The target was a GNAT acetyltransferase domain-containing protein from Rhodospira: MRLLAVPVEMAAALADHGFDALPPGLGISESRDFLVVAAIATQKLYAANGHEPPWIIYLAIDPGTNTVVGSCGFKAPCRDGTVEIASFTFPPFRGYGHGTAMTEALLNIARARPDVRRVIAHTRRRDGPACQILRGRGFQWSEPVDDPENGSVWRWIWASPPAGEHRS

The starting design was a 71-residue minibinder: MFEFDEDDFDFLDEDQKNFLKFVLRKIFKRAFRSGGANGEEVAKKLEERLRFFRKNAEDLAELFDFFRFRQ

Predicted structure:
Amino acid sequence: MRLLAVPVEMAAALADHGFDALPPGLGISESRDFLVVAAIATQKLYAANGHEPPWIIYLAIDPGTNTVVGSCGFKAPCRDGTVEIASFTFPPFRGYGHGTAMTEALLNIARARPDVRRVIAHTRRRDGPACQILRGRGFQWSEPVDDPENGSVWRWIWASPPAGEHRS
Amino acid sequence: MFEFDEDDFDFLDEDQKNFLKFVLRKIFKRAFRSGGANGEEVAKKLEERLRFFRKNAEDLAELFDFFRFRQ
Repeated sequence: MRLLAVPVEMAAALADHGFDALPPGLGISESRDFLVVAAIATQKLYAANGHEPPWIIYLAIDPGTNTVVGSCGFKAPCRDGTVEIASFTFPPFRGYGHGTAMTEALLNIARARPDVRRVIAHTRRRDGPACQILRGRGFQWSEPVDDPENGSVWRWIWASPPAGEHRS
Repeated sequence: MFEFDEDDFDFLDEDQKNFLKFVLRKIFKRAFRSGGANGEEVAKKLEERLRFFRKNAEDLAELFDFFRFRQ
């Protein structure tokens, strides 16, 4: 899985159907409408939280087909050792392991940063593909959340192993 | 001509509905700018976008939850 960073200008262009802002040769024909919606949402997120790499939004690219298959990233800059991630596989590309690949790619970014101790994610309150992906990548279900800012969701936590512990 | 019926999206919470309205408004403004005086072409384009939203409502709710706004 290759992650393409989404700069502020790229989000604005994509939100207005300006697909020329993408690198040439990317396959987008099956996902244009979802890509526009994701770009509009990315603009709202950047307006609220700023654009502070690497804690940003990415487009997920399948290297085998050079196709944009989804979007993923960090909802805000790291705070108090914690980052929150999310991913969205565009519906035409579901069932090929892209959600797992996006989650692993984001965890690699977070693990490369010594200031990150914990990664959180939220899912709807139903056991489904998103929960299976998080569980398979080492997230643990933590608690239900029901507040105005998160809605009605389940919280999942991935935490760095304590120093000096070995895991097999 | 064309109408966002909130009852088609009763399974969404208020923030999800507001997000979809915001997205639709941006797409609507673009269609008017690009369509010029051709009202029939603008109406057709907007119908296609609404059909997309109805067909994909649950998936779009997931996309909104990904981008959910904390302020």

The site centred on the target helix running from Asp33 to Asn49, with the Asp16/His17 edge on one side and a strand surface around Ala86 and Phe88 on the other. The binder laid two helices across it, followed by a short C-terminal loop. Nothing was measured in the lab: all structures were computed, and each effect was judged from the predicted interface.

Q71L had no predicted effect on binding. The binder's last residue had made no steady contact as glutamine, and as leucine it only grazed target Lys44, while binder Phe69 lost touch with target Ala48. The starting design remained the running best.

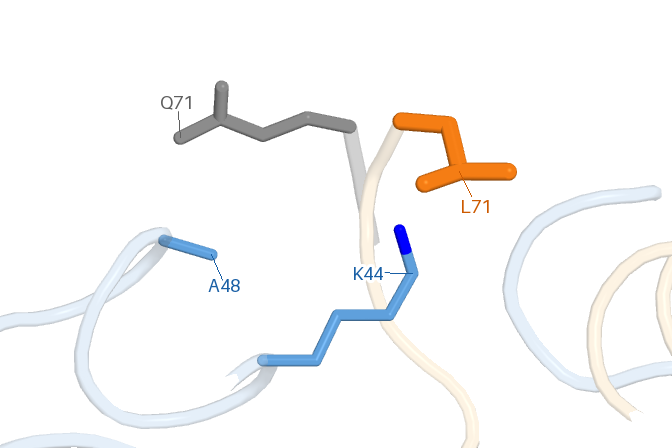
Q71L beside target Lys44 and Ala48, with the old side chain in gray, the new one in orange and target residues in blue. In every panel, a dashed line is a polar contact in that particular model; the text follows the consensus of the predictions, so the two can differ.

I27F gave a likely better binder than the running best. Ile27, in the first helix, had found no steady partner, whereas phenylalanine reached target His17, Asp33, Val36 and Val37. The larger ring presumably covered surface that isoleucine could not, outweighing the loss of binder Arg30's salt bridge and backbone hydrogen bond to target Asp16. The mutation was kept.

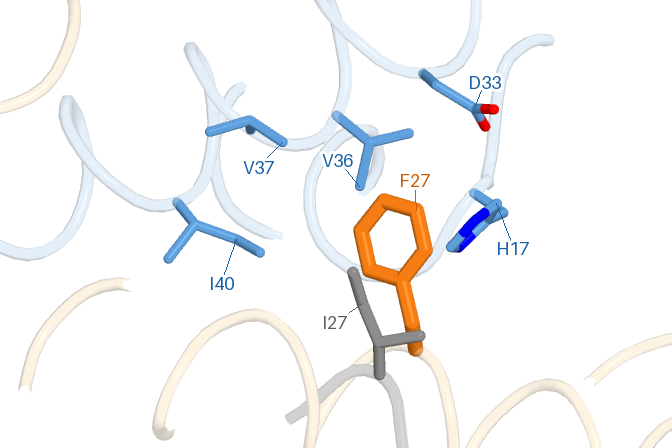
I27F with target His17, Asp33, Val36, Val37 and Ile40.

The predicted binding call for R30Y was a gain. One turn further along the helix, Arg30 had been left resting against target His17 alone, and tyrosine kept that same partner. An aromatic ring may suit the imidazole better than a flexible, unpaired cation, though the contacts alone did not explain the gain. Tyr30 joined Phe27 in the running best.

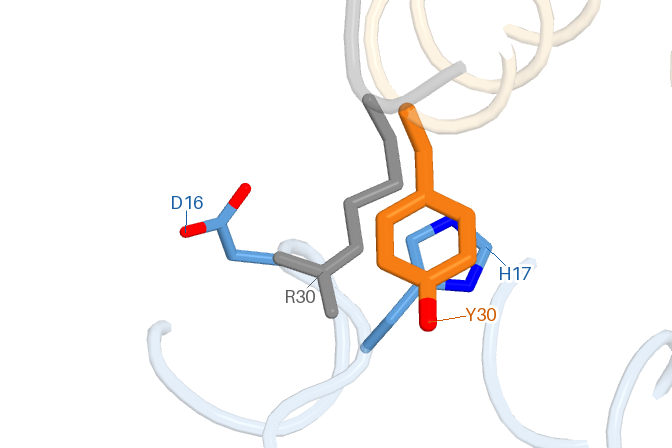
R30Y with target Asp16 and His17.

Under K26R, modelled binding was unaffected. Like the lysine, this first-helix arginine lay against target Ile40. It added a hydrogen bond to target Gln43, but that brought no evident benefit, and Lys26 stayed.

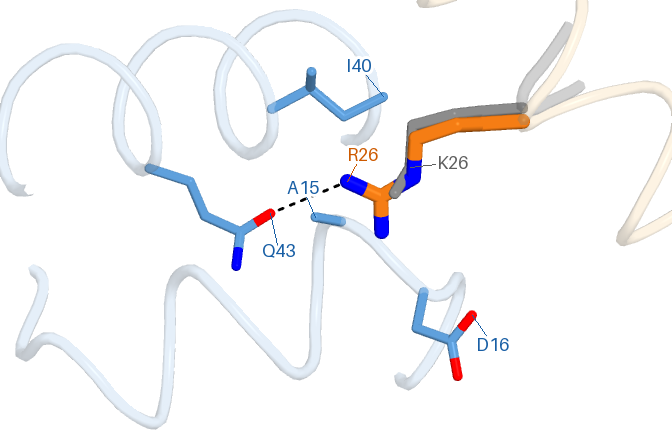
K26R with target Asp16, Ile40 and Gln43.

Swapped into the running best, D15N did not alter predicted binding. Acid and amide alike only brushed target Pro148, so the charge at this peripheral first-helix position seemed to matter little. The variant was set aside.

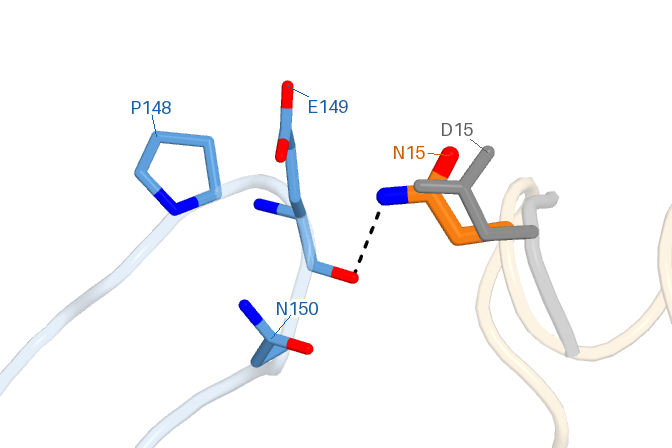
D15N near target Pro148, Glu149 and Asn150.

The model suggested that F67V left affinity where it was. At the end of the second helix, Phe67 had touched target Ala41 and Ile57; the shorter valine kept Ala41 and traded Ile57 for Lys44. Binder Phe66 picked up Ile57 and binder Glu58 paired with target Arg126, which may have compensated. Phe67 was retained.

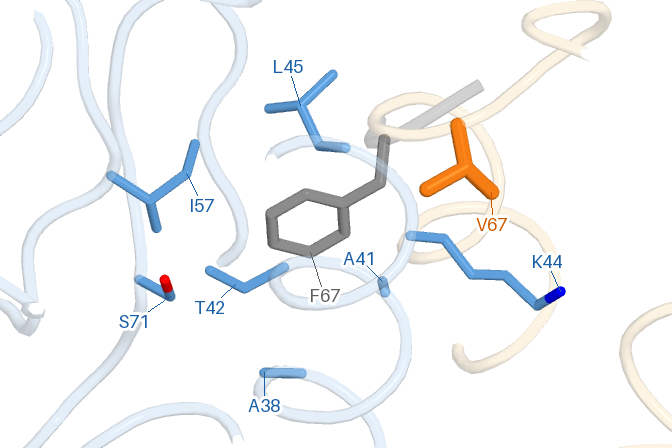
F67V with target Ala41, Lys44 and Ile57.

K26M made no difference to computed binding and was not kept. Methionine leaned on target Ile40 just as lysine and arginine had, suggesting that the aliphatic stem made the contact and the positive charge was dispensable.

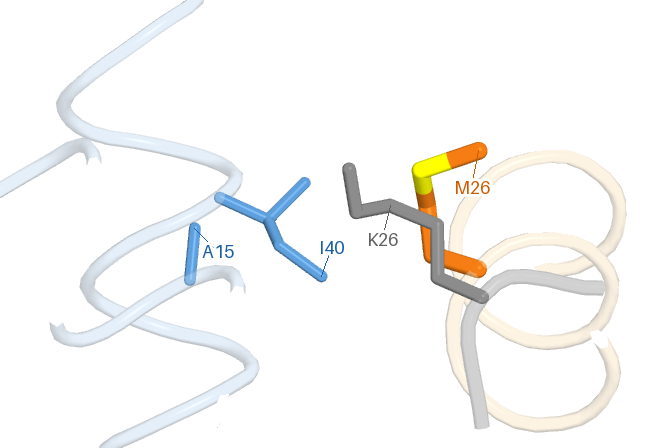
K26M with target Ala15 and Ile40.

With L63I, the binder was likely on par with the running best. Leu63, in the second helix, sat among target Val37, Ala38 and Phe88, and isoleucine held on to all but Ala38. This greasy patch apparently accepted either isomer, and leucine stayed.

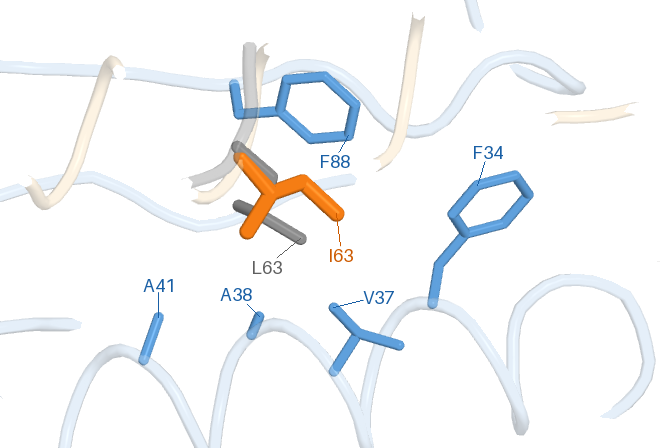
L63I with target Val37, Ala38 and Phe88.

For F67Y, the predicted call was no change. Tyrosine kept the phenylalanine's contacts with target Ala41 and Ile57, added Ala38 and Thr42, and hydrogen-bonded to Ser71. The cost of desolvating the hydroxyl may have cancelled that bond. As with valine, a different fit brought no advantage, so the variant was dropped.

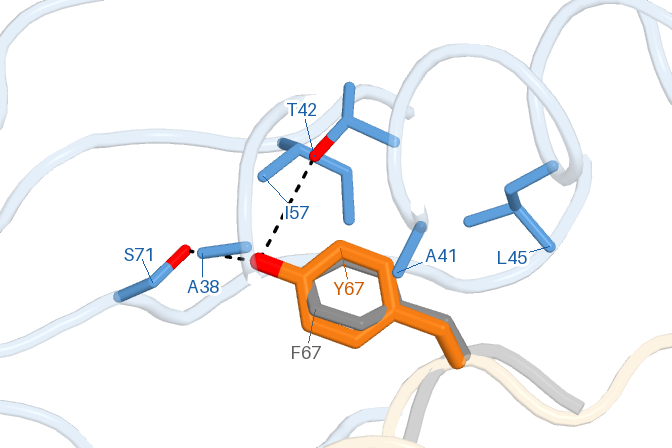
F67Y with target Ala38, Ala41, Thr42, Ile57 and Ser71.

Under F19Y, predicted binding was worse. Phe19, in the first helix, had spanned target Val37, Ala41 and Lys44, and tyrosine lost Val37 without gaining a hydrogen bond. An unpartnered hydroxyl probably sat poorly on this largely nonpolar face. Phenylalanine stayed.

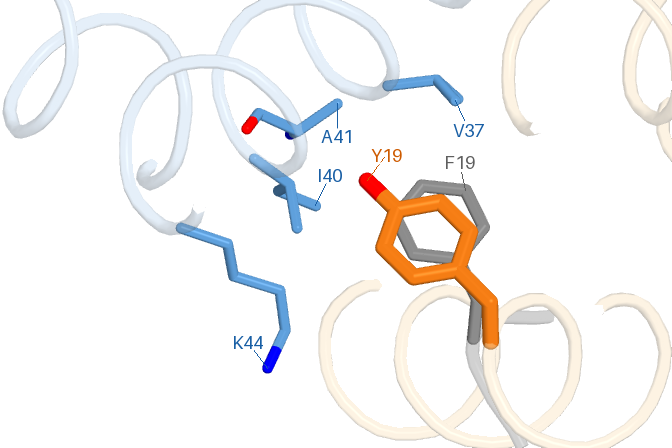
F19Y with target Val37, Ile40, Ala41 and Lys44.

Introduced into the running best, F66T boosted modelled binding. Phe66, late in the second helix, had lain on target Ala86, Ser87 and Phe88. Threonine kept Ala86 and Ser87, while the binder's neighbouring Phe67 gained target Cys72 and Phe88. The adjacent rings may have been competing for room, so that trimming the first let the second settle against the strands. Thr66 was carried forward.

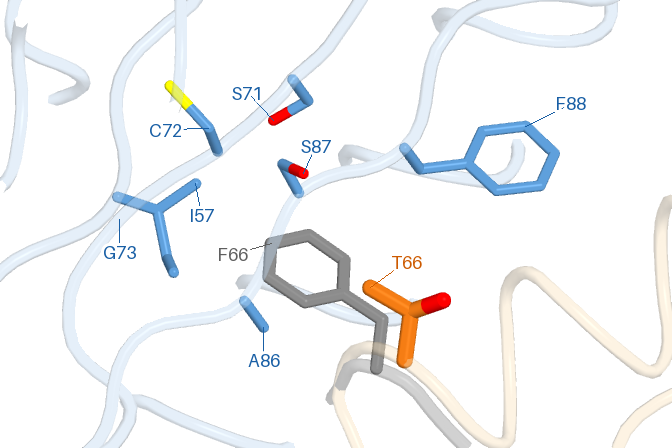
F66T with target Cys72, Ala86, Ser87 and Phe88.

The model put affinity with R68K at about its previous level. In the binder's C-terminal loop, both residues touched target Glu149 and Asn150 and bonded to target Lys75 through their own backbone, an interaction that needs no particular side chain. Lysine's extra hydrogen bond to the Glu149 backbone brought no clear benefit, and Arg68 stayed.

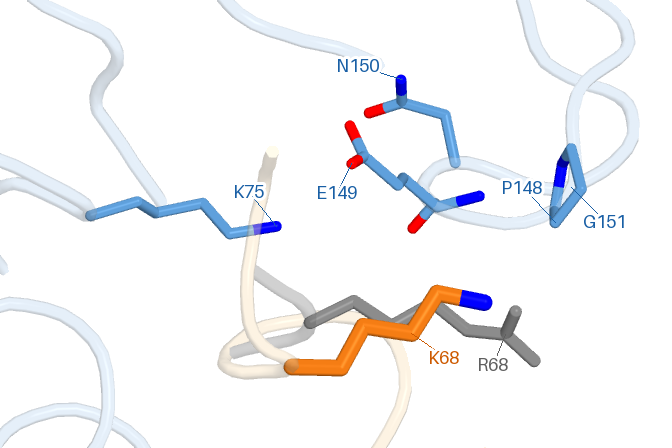
R68K with target Lys75, Glu149 and Asn150.

F69P had no effect on predicted binding. Proline met target Leu45 and Ala48 just as phenylalanine had, so a compact nonpolar residue seemed sufficient at this loop position. The running best was unchanged.

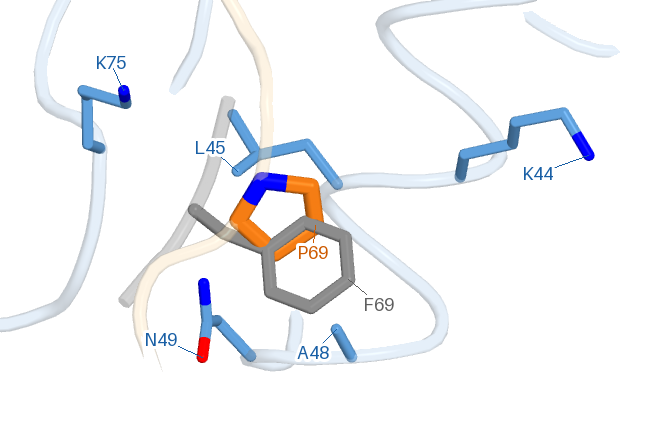
F69P with target Leu45 and Ala48.

D59Q yielded a binder likely level with the running best. Glutamine preserved this second-helix position's contacts with target Phe34 and Pro91 but gave up the salt bridge to Arg94. That ion pair apparently added little, perhaps because binder Glu62 also engaged Arg94. Asp59 was retained.

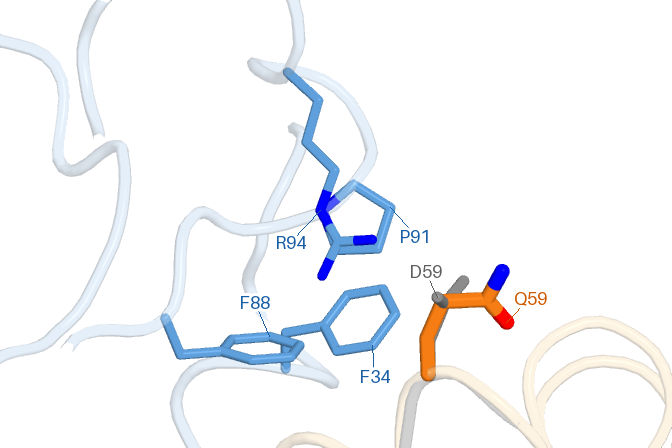
D59Q with target Phe34, Pro91 and Arg94.

The computed call for K26R, now on the Thr66 background, was no change. Arginine again took lysine's place against target Ile40, this time without bonding to Gln43, which fitted a position indifferent to its head group. It was not adopted.

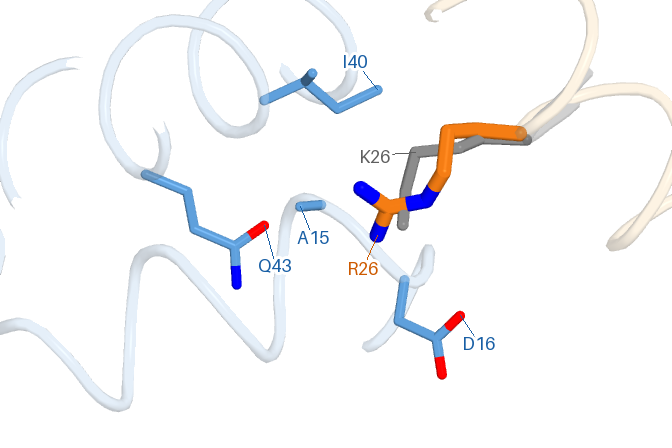
K26R with target Asp16, Ile40 and Gln43.

Under L60K, predicted binding was far worse. Leu60, in the second helix, had nestled against target Phe34 and Val37, whereas lysine made no steady contact. The whole binder shifted, and its Asp59 lost target Phe34, Pro91 and Arg94. Most likely the hydrophobic patch could not accommodate a charge, and avoiding its burial disturbed the docking. The variant was discarded.

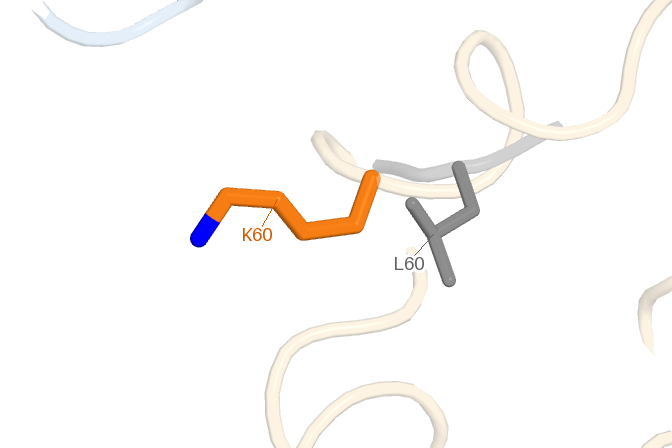
L60K, with the old binder laid onto the new pose and no target residue close enough to be drawn.

Placed in the running best, E62I did not alter expected binding. Isoleucine kept this second-helix position against target Phe88 and exchanged the Arg94 salt bridge for contact with Arg124. As at position 59, an individual ion pair with Arg94 looked expendable. Glu62 stayed.

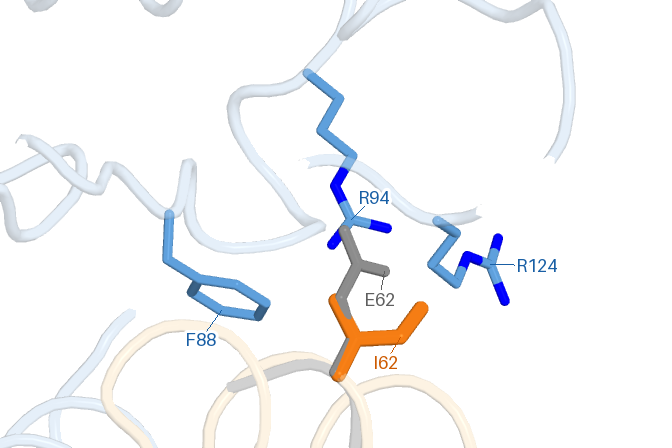
E62I with target Phe88, Arg94 and Arg124.

The model suggested that L60F left affinity unchanged, and it was not kept. Phenylalanine covered target Phe34 and Val37 as leucine had, with some reshuffling of contacts elsewhere. Set beside the lysine result, this implied that position 60 needed hydrophobic character more than an exact shape.

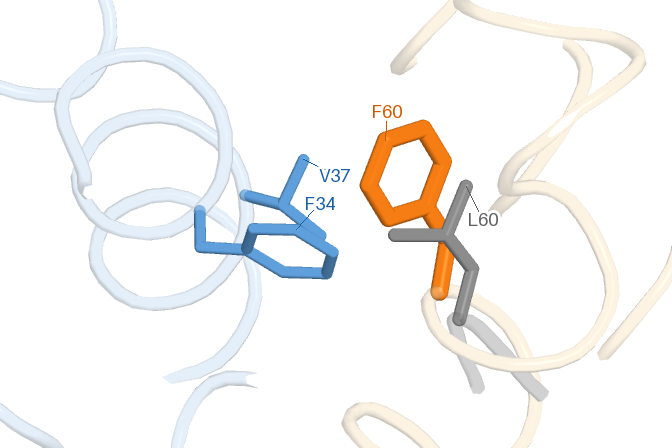
L60F with target Phe34 and Val37.

The best design overall carried I27F+R30Y+F66T, had a confidently modelled interface, and was predicted to bind far better than the start: MFEFDEDDFDFLDEDQKNFLKFVLRKFFKYAFRSGGANGEEVAKKLEERLRFFRKNAEDLAELFDTFRFRQ

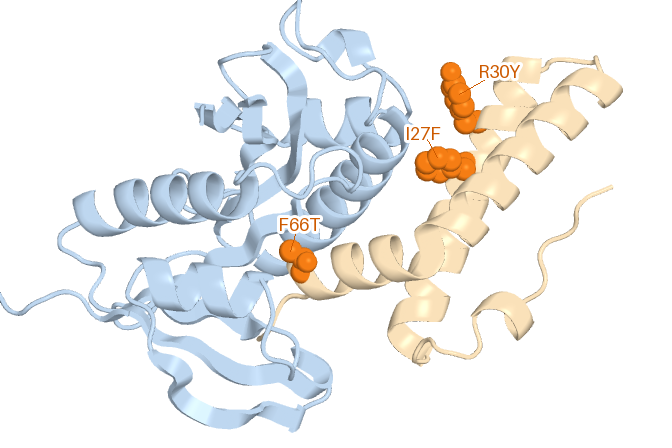
The final complex, with the target in pale blue, the binder in pale orange and the side chains that differ from the start as orange spheres.

Taken together, the predictions favored nonpolar coverage of the target helix around Phe34, Val37, Ile40 and Ala41. On the binder, that meant phenylalanine rather than tyrosine at 19, an aromatic ring at 27 to reach His17 and Val36, leucine or phenylalanine at 60, and a branched aliphatic residue at 63. They also favored tyrosine over arginine at 30, against target His17, and a small residue, threonine, at 66, with binder Phe67 beside it reaching the strands.

Binder positions 15, 26, 67, 68, 69 and 71 tolerated the replacements tried. Extra hydrogen bonds earned no predicted gain, and either salt bridge to target Arg94 could be given up singly. What the predictions argued against was polarity on the hydrophobic face: a hydroxyl at 19 and, above all, a positive charge at 60.